Changing a minibinder against a DUF4326 protein

The starting design is a 69-residue minibinder set against a DUF4326 domain-containing protein from a Poribacteria bacterium, possibly just one domain of it. All structures and binding outcomes here are a computer model's predictions, not measurements.

Target sequence: MRLPTSLKAVSMMPLKENKVPRVYNKRRPREIPEDAVYVGRPSPWGNPYKVSHTKTREQAIREFQTYAELKDFYEKDWLTPLKGKDLVCWCSPLPCHADVLLRMANEDIETKRARHAEIGWP

Starting design: QSSSEIYVEITRDPGSGLASIRIVQDFDGVVTPQPERVIPISNLRRFKRNFRRFLRRNGDPPPRFRDVQ

The predicted pose of the binder on its target:
Amino acid sequence: MRLPTSLKAVSMMPLKENKVPRVYNKRRPREIPEDAVYVGRPSPWGNPYKVSHTKTREQAIREFQTYAELKDFYEKDWLTPLKGKDLVCWCSPLPCHADVLLRMANEDIETKRARHAEIGWP
Amino acid sequence: QSSSEIYVEITRDPGSGLASIRIVQDFDGVVTPQPERVIPISNLRRFKRNFRRFLRRNGDPPPRFRDVQ
């Protein structure tokens, strides 16, 4: 069986356990991996529930979590482009909606099915 | 005018035995409707029970169910 172009190239590829996806801050562009995905506004994954004088960061994230769980349940493939990808937003290291996206996009199938069963029948 | 509610619009068709549901989030006037879905009318009680539990787990306010004709 033939190996890729060279064993050295295969050896240099990152191992799976060393590629845990992370959230990066767009204000630090030199730190952002080339294939990272922007999830702030405007993008398909932006949080519509903004932090404001009347809404804390924690509230905005909680509202986004419900929004994202419903959207993932009703819109097949919405999270598919994020699987295995580093994400980019404006808030790291502070918690934000990107943390919700990171978890949901990379859930195993059994966890995802359990979440969907809680929302009701498709 | 700070308000947060989640409601479900339900349209029943007894002739087909089906109901259409639409889940809507209205958090501080930011309204986010989900796509309409059709389920059997006989499943509405189970859907309502599961949806209440889902929202409670998320720390959301309880949902309001609105029958639309």

The binder's second and third strands and adjoining loops lie across the target's Tyr49 and a helical face bearing Glu63, Thr66, Tyr67, Leu70 and Tyr74. The binder's helix reaches the target's Thr66, Glu69, Leu70, Glu118, Ile119 and Trp121. Each trial changes one binder residue in the best design so far and is compared with that design.

Trial 1. Q: The binder's helical Phe54 packs against the target's Thr66, Glu69, Leu70, Glu118 and Ile119. What does F54G do? A: Computed binding goes down sharply, and the change is dropped. The model cannot place the binder with confidence. Glycine probably leaves a hole where the ring bridged two target helices, and may also loosen the binder's helix.

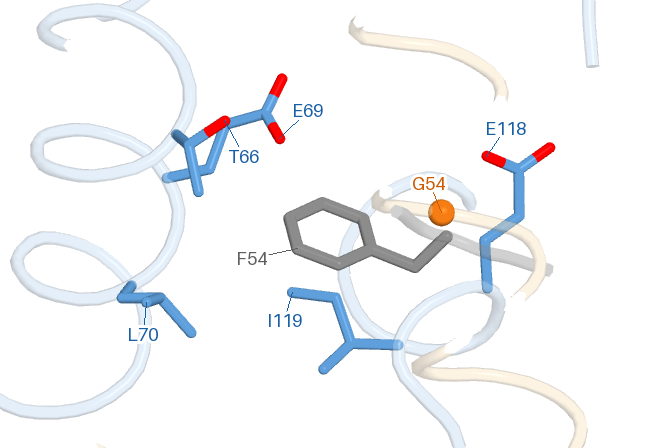
F54G beside the target's Thr66, Leu70 and Ile119, with the old side chain gray, the new one orange and target residues blue. Throughout, dashed lines are the polar contacts of just the one model drawn; a bond that most other predictions lack is treated as absent in the text.

Trial 2. Q: On the binder's third strand, Val30 rests on the target's Pro48 and Tyr49. How does V30T fare? A: Computed binding holds steady, so valine stays. Threonine touches the same residues, suggesting that its similar branched shape serves despite the hydroxyl.

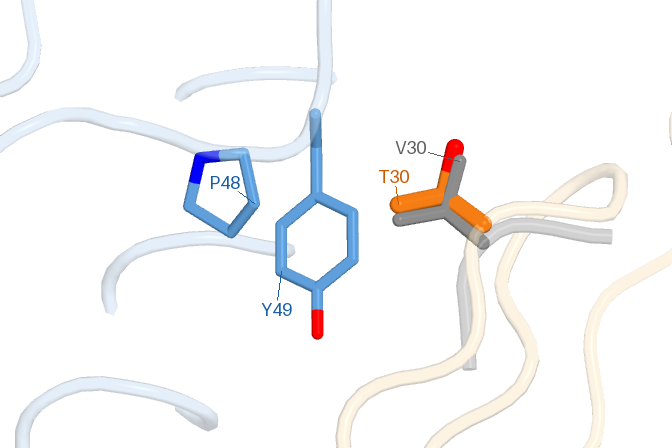
V30T with the target's Pro48 and Tyr49.

Trial 3. Q: What if the binder's Phe54, lying against the target's Thr66, Glu69, Leu70, Glu118 and Ile119, undergoes F54N? A: The modelled interaction gets weaker, and phenylalanine remains. Asparagine reaches only Ile119, and the binder's Arg57 loses its salt bridge to Glu69. A small polar group seems unable to fill this space.

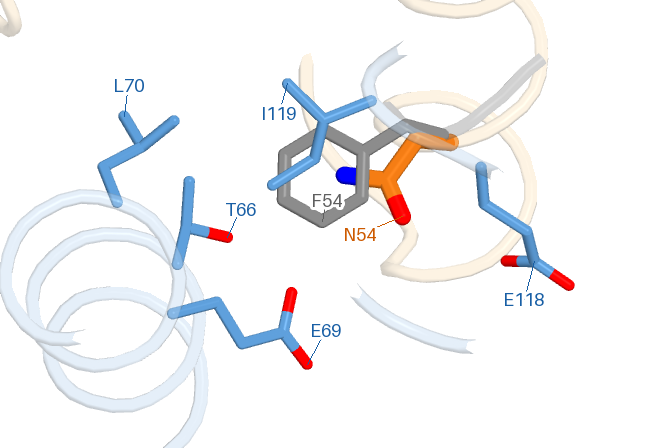
F54N among the target's Thr66, Glu69, Leu70 and Ile119.

Trial 4. Q: Gln34, in a binder loop, lies on the target's Leu70 and Tyr74. What follows from Q34F? A: There is a large predicted gain, making this the best design so far. Phenylalanine keeps those contacts and adds Tyr67 and Lys71, while the binder's Gln25 gains hydrogen bonds to the target backbone. The ring likely buries more of this mostly hydrophobic patch than an amide can.

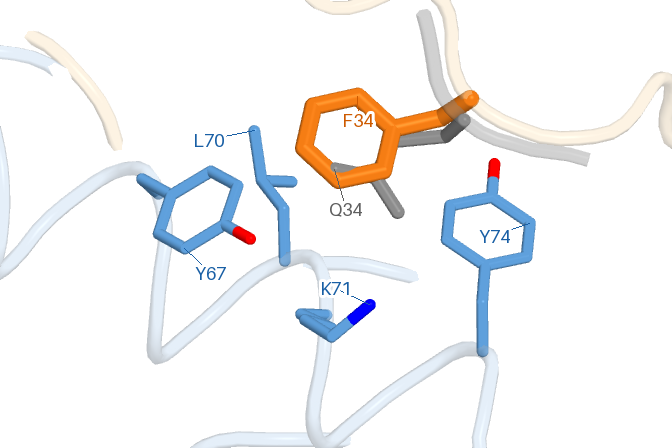
Q34F with the target's Tyr67, Leu70, Lys71 and Tyr74.

Trial 5. Q: The binder's helical Asn58 now hydrogen-bonds to the target's Thr66 and Glu69. What is the effect of N58L? A: The design is less likely to bind, by the model, and is set aside. Leucine packs on both residues but cannot hydrogen-bond through its side chain, which plausibly explains the loss.

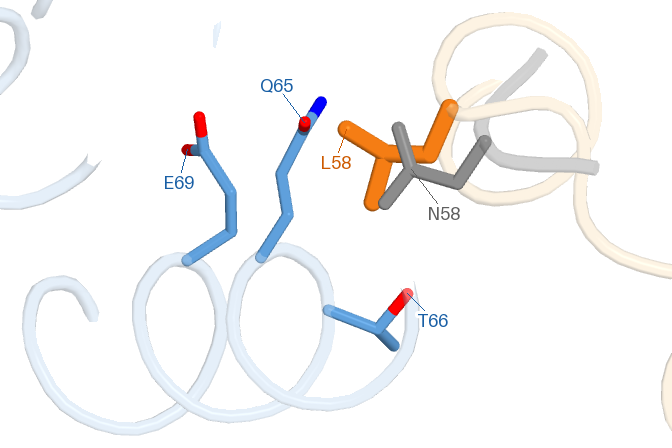
N58L near the target's Gln65, Thr66 and Glu69.

Trial 6. Q: At this stage Arg46, on the binder's helix, has no lasting contact with the target. What comes of R46I? A: The prediction hardly moves, and arginine stays. Isoleucine makes no lasting contact either, so the position appears peripheral.

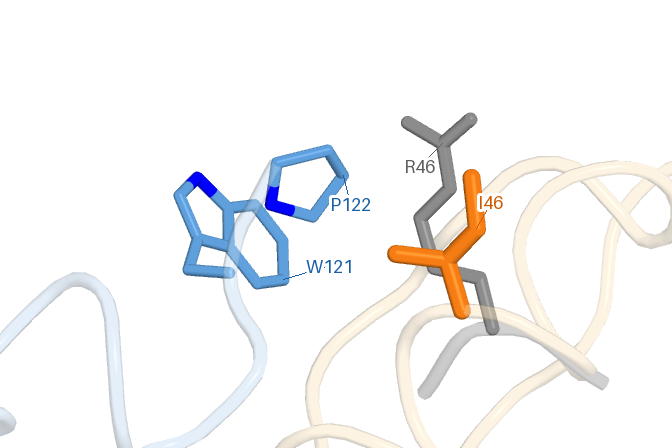
R46I near the target's Trp121 and Pro122.

Trial 7. Q: N58Q lengthens the binder's amide that hydrogen-bonds to the target's Thr66 and Glu69. How does the model respond? A: Computed binding goes down, so asparagine is retained. Glutamine bonds to Gln65 and Glu69 instead. Both it and leucine forfeit the Thr66 hydrogen bond, suggesting that reach matters along with polarity.

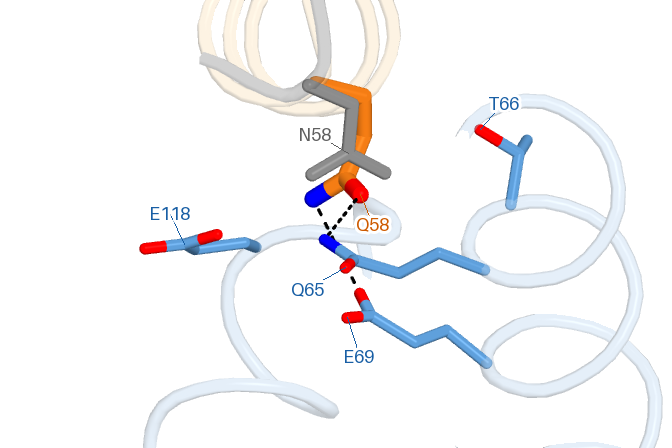
N58Q with the target's Gln65, Thr66 and Glu69.

Trial 8. Q: The binder's loop residue Asp28 forms a salt bridge with the target's Lys55, but sits near the like-charged Glu63. What does D28E do? A: The modelled interaction is about as strong, and aspartate stays. Glutamate leaves both neighbours and hydrogen-bonds to the target's Thr54. Lost attraction and relieved repulsion may cancel out.

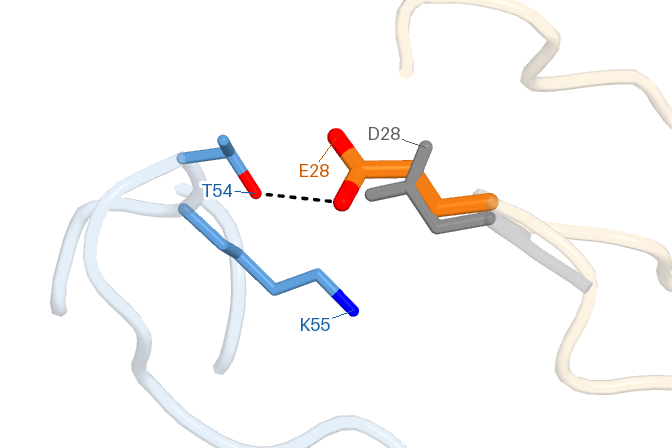
D28E beside the target's Thr54 and Lys55.

Trial 9. Q: With Phe34 in place, the binder's Phe54 packs on the target's Thr66, Glu69, Leu70 and Ile119. How does F54G fare here? A: It brings a large predicted loss and is discarded. Glycine only grazes Ile119. The binder's Phe47 and Phe51 find the target's Pro122 and Trp121, respectively, but apparently cannot make up for the missing ring.

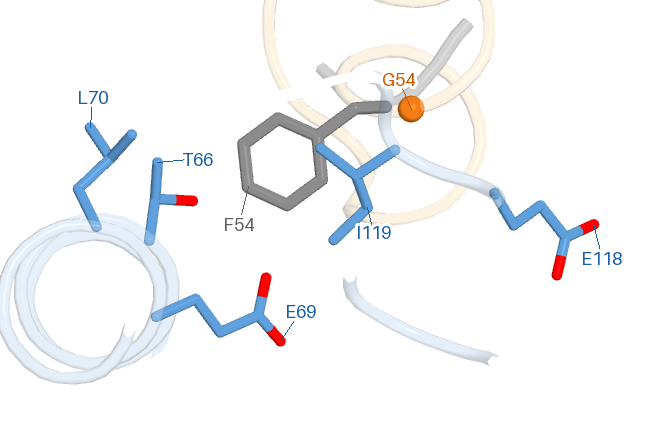
F54G with the target's Thr66, Glu69, Leu70 and Ile119.

Trial 10. Q: Gln25, on the binder's second strand, packs on the target's Tyr49 and Tyr67 and hydrogen-bonds to the backbone of Glu63 and Tyr67. What happens with Q25L? A: The modelled interaction gets stronger, and this becomes the best design so far. Leucine gives up those bonds and packs on Tyr67 and Leu70. Burying a nonpolar group there probably pays more than burying an amide, which must shed water.

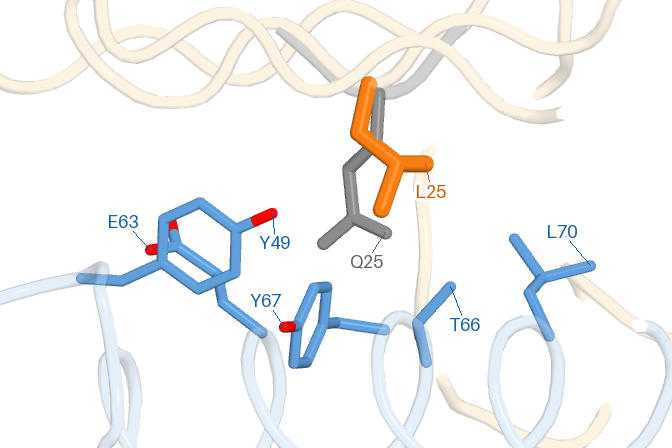
Q25L among the target's Tyr49, Glu63, Tyr67 and Leu70.

Trial 11. Q: On the binder's fourth strand, Arg37 leans on the target's Phe73, Tyr74 and Trp121. What results from R37A? A: Computed binding is much the same, so arginine remains. Alanine touches only Trp121, implying that the long side chain's extra contacts contribute little overall.

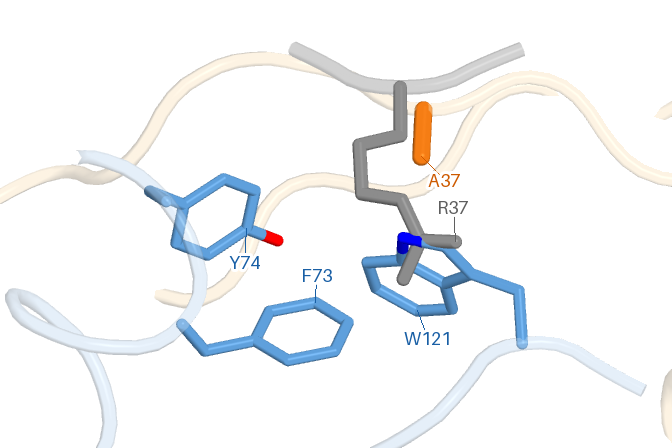
R37A with the target's Phe73, Tyr74 and Trp121.

Trial 12. Q: Phe27, on the binder's second strand, packs against the target's Tyr49 and Glu63. How does F27Y compare? A: There is no clear predicted gain or loss, and phenylalanine stays. Tyrosine keeps the same partners, and its hydroxyl finds no hydrogen bond to the target.

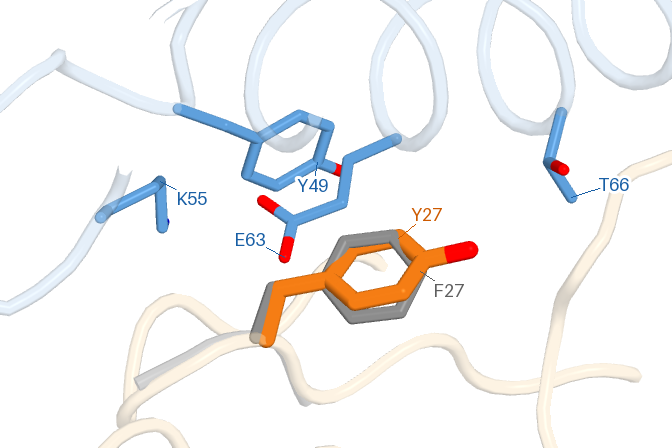
F27Y near the target's Tyr49 and Glu63.

Trial 13. Q: The binder's helical Phe47 only brushes the target's Ile119. What does F47R do? A: By the model, the design is about as likely to bind, and it is not kept. Arginine hydrogen-bonds to the backbone of the target's Gly120 and packs on Trp121 and Pro122. The contacts do not explain why this yields nothing.

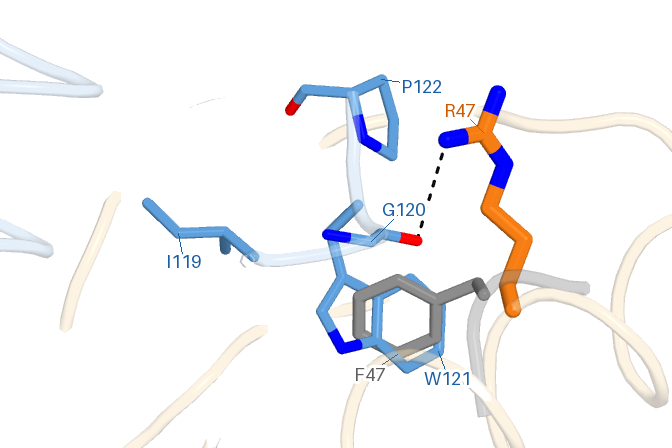
F47R with the target's Ile119, Gly120, Trp121 and Pro122.

Trial 14. Q: Ile23, on the binder's second strand, touches the target's Leu70. What follows from I23Y? A: Computed binding stays level, and isoleucine remains. Tyrosine adds packing on Tyr74 and Ile119 and a hydrogen bond to the latter's backbone. However, the binder's Phe34 loses Tyr67 and its Phe54 loses Leu70, perhaps offsetting those additions.

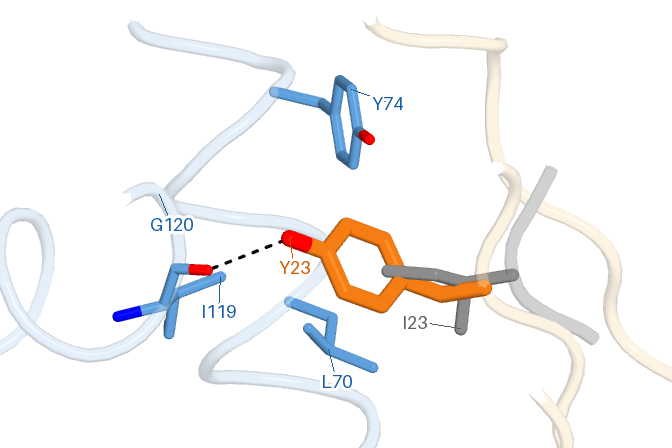
I23Y among the target's Leu70, Tyr74 and Ile119.

Trial 15. Q: The binder's helical Phe51 makes only glancing contact with the target's Leu70. What comes of F51H? A: The modelled interaction is essentially unchanged, so phenylalanine stays. Histidine has no consistent target contact, and there was probably little to lose.

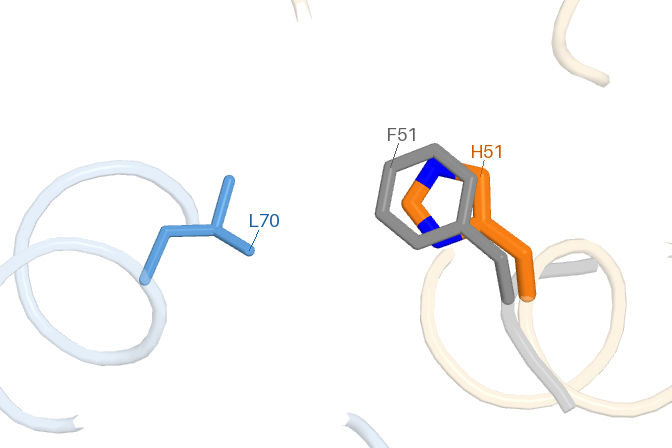
F51H near the target's Leu70.

Trial 16. Q: The binder's Phe34 covers the target's Tyr67, Leu70, Lys71 and Tyr74. How does F34S fare? A: The result is a predicted loss, and the change is dropped. Serine reaches only Tyr74. Like the original glutamine, it covers less of the patch, supporting the inference that a broad nonpolar side chain suits it.

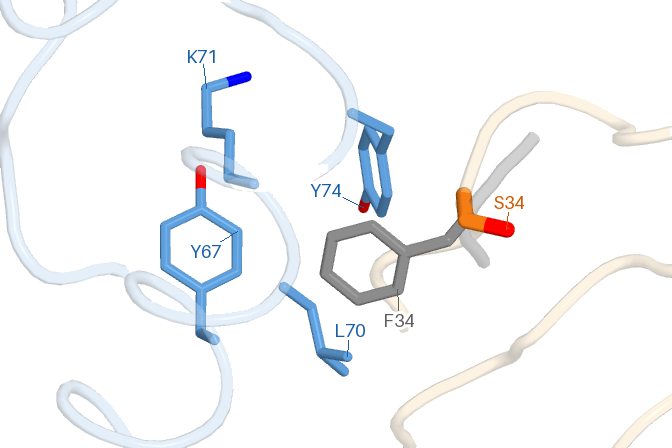
F34S with the target's Tyr67, Leu70, Lys71 and Tyr74.

Trial 17. Q: Ile21, on the binder's second strand, makes no regular contact with the target. What does I21V do? A: Computed binding barely shifts, and isoleucine stays. Valine is also clear of the target and, being similarly branched, probably suits the strand equally well.

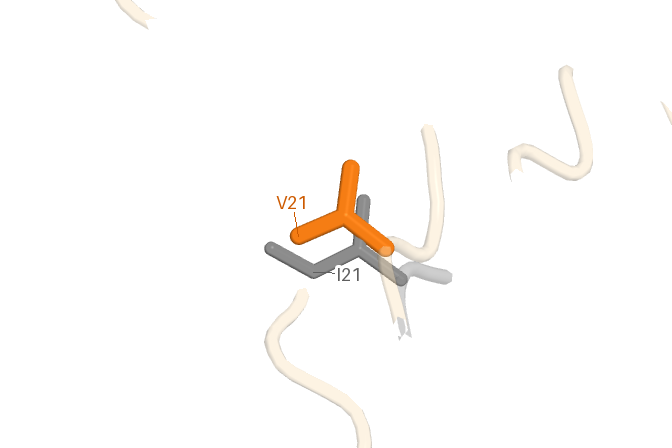
I21V, with no target residue close enough to be drawn.

Trial 18. Q: The binder's Asp28 packs on and forms a salt bridge with the target's Lys55, close to Glu63. What happens with D28Y? A: The prediction is about even, so aspartate remains. Tyrosine packs on Lys55, Gln59 and Glu63. As with glutamate, the salt bridge seems dispensable.

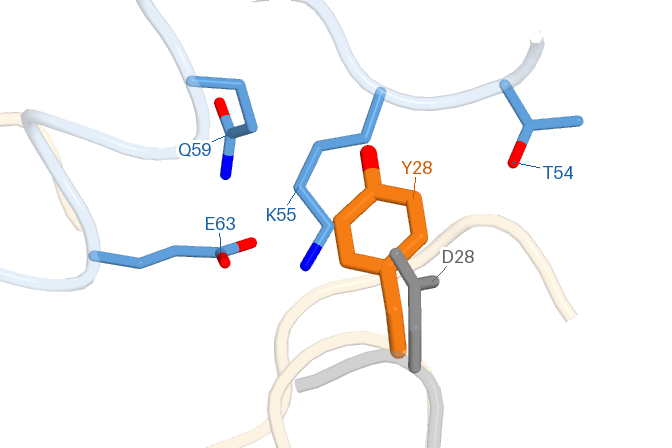
D28Y beside the target's Lys55, Gln59 and Glu63.

Trial 19. Q: F27N replaces the binder's ring lying on the target's Tyr49 and Glu63 with a small amide. What is the effect? A: The modelled interaction holds its level, and the change is not kept. Asparagine still touches both residues, so this position apparently does not require a ring.

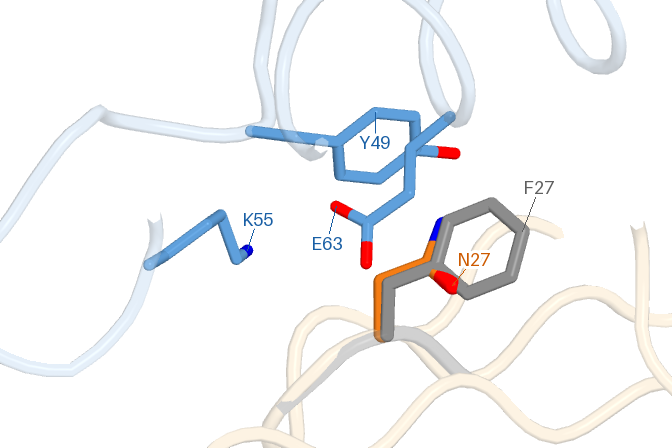
F27N with the target's Tyr49 and Glu63.

The overall best design, from trial 10, carries Q34F and Q25L. The model places it confidently and predicts a large gain over the start.

Final design: QSSSEIYVEITRDPGSGLASIRIVLDFDGVVTPFPERVIPISNLRRFKRNFRRFLRRNGDPPPRFRDVQ

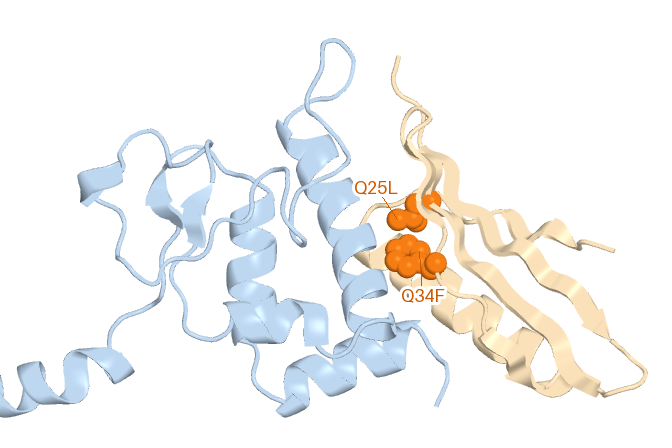
The whole final complex, with the target pale blue, the binder pale orange and the side chains that differ from the start as orange spheres.

For this target, the predictions favor hydrophobic cover of the helical face around Tyr67, Leu70 and Tyr74, supplied by a broad ring at binder position 34 and leucine at 25. They also favor a large nonpolar side chain at binder position 54, spanning the target's Thr66, Leu70 and Ile119, and a short amide at 58 that can hydrogen-bond to Thr66.

They argue against glycine or small polar residues at 54, polar residues in place of the ring at 34, and leucine or glutamine at 58. Binder positions 21, 23, 27, 28, 30, 37, 46, 47 and 51 tolerate the changes tried, and extra contacts around the target's Lys55 or Trp121 bring no predicted gain.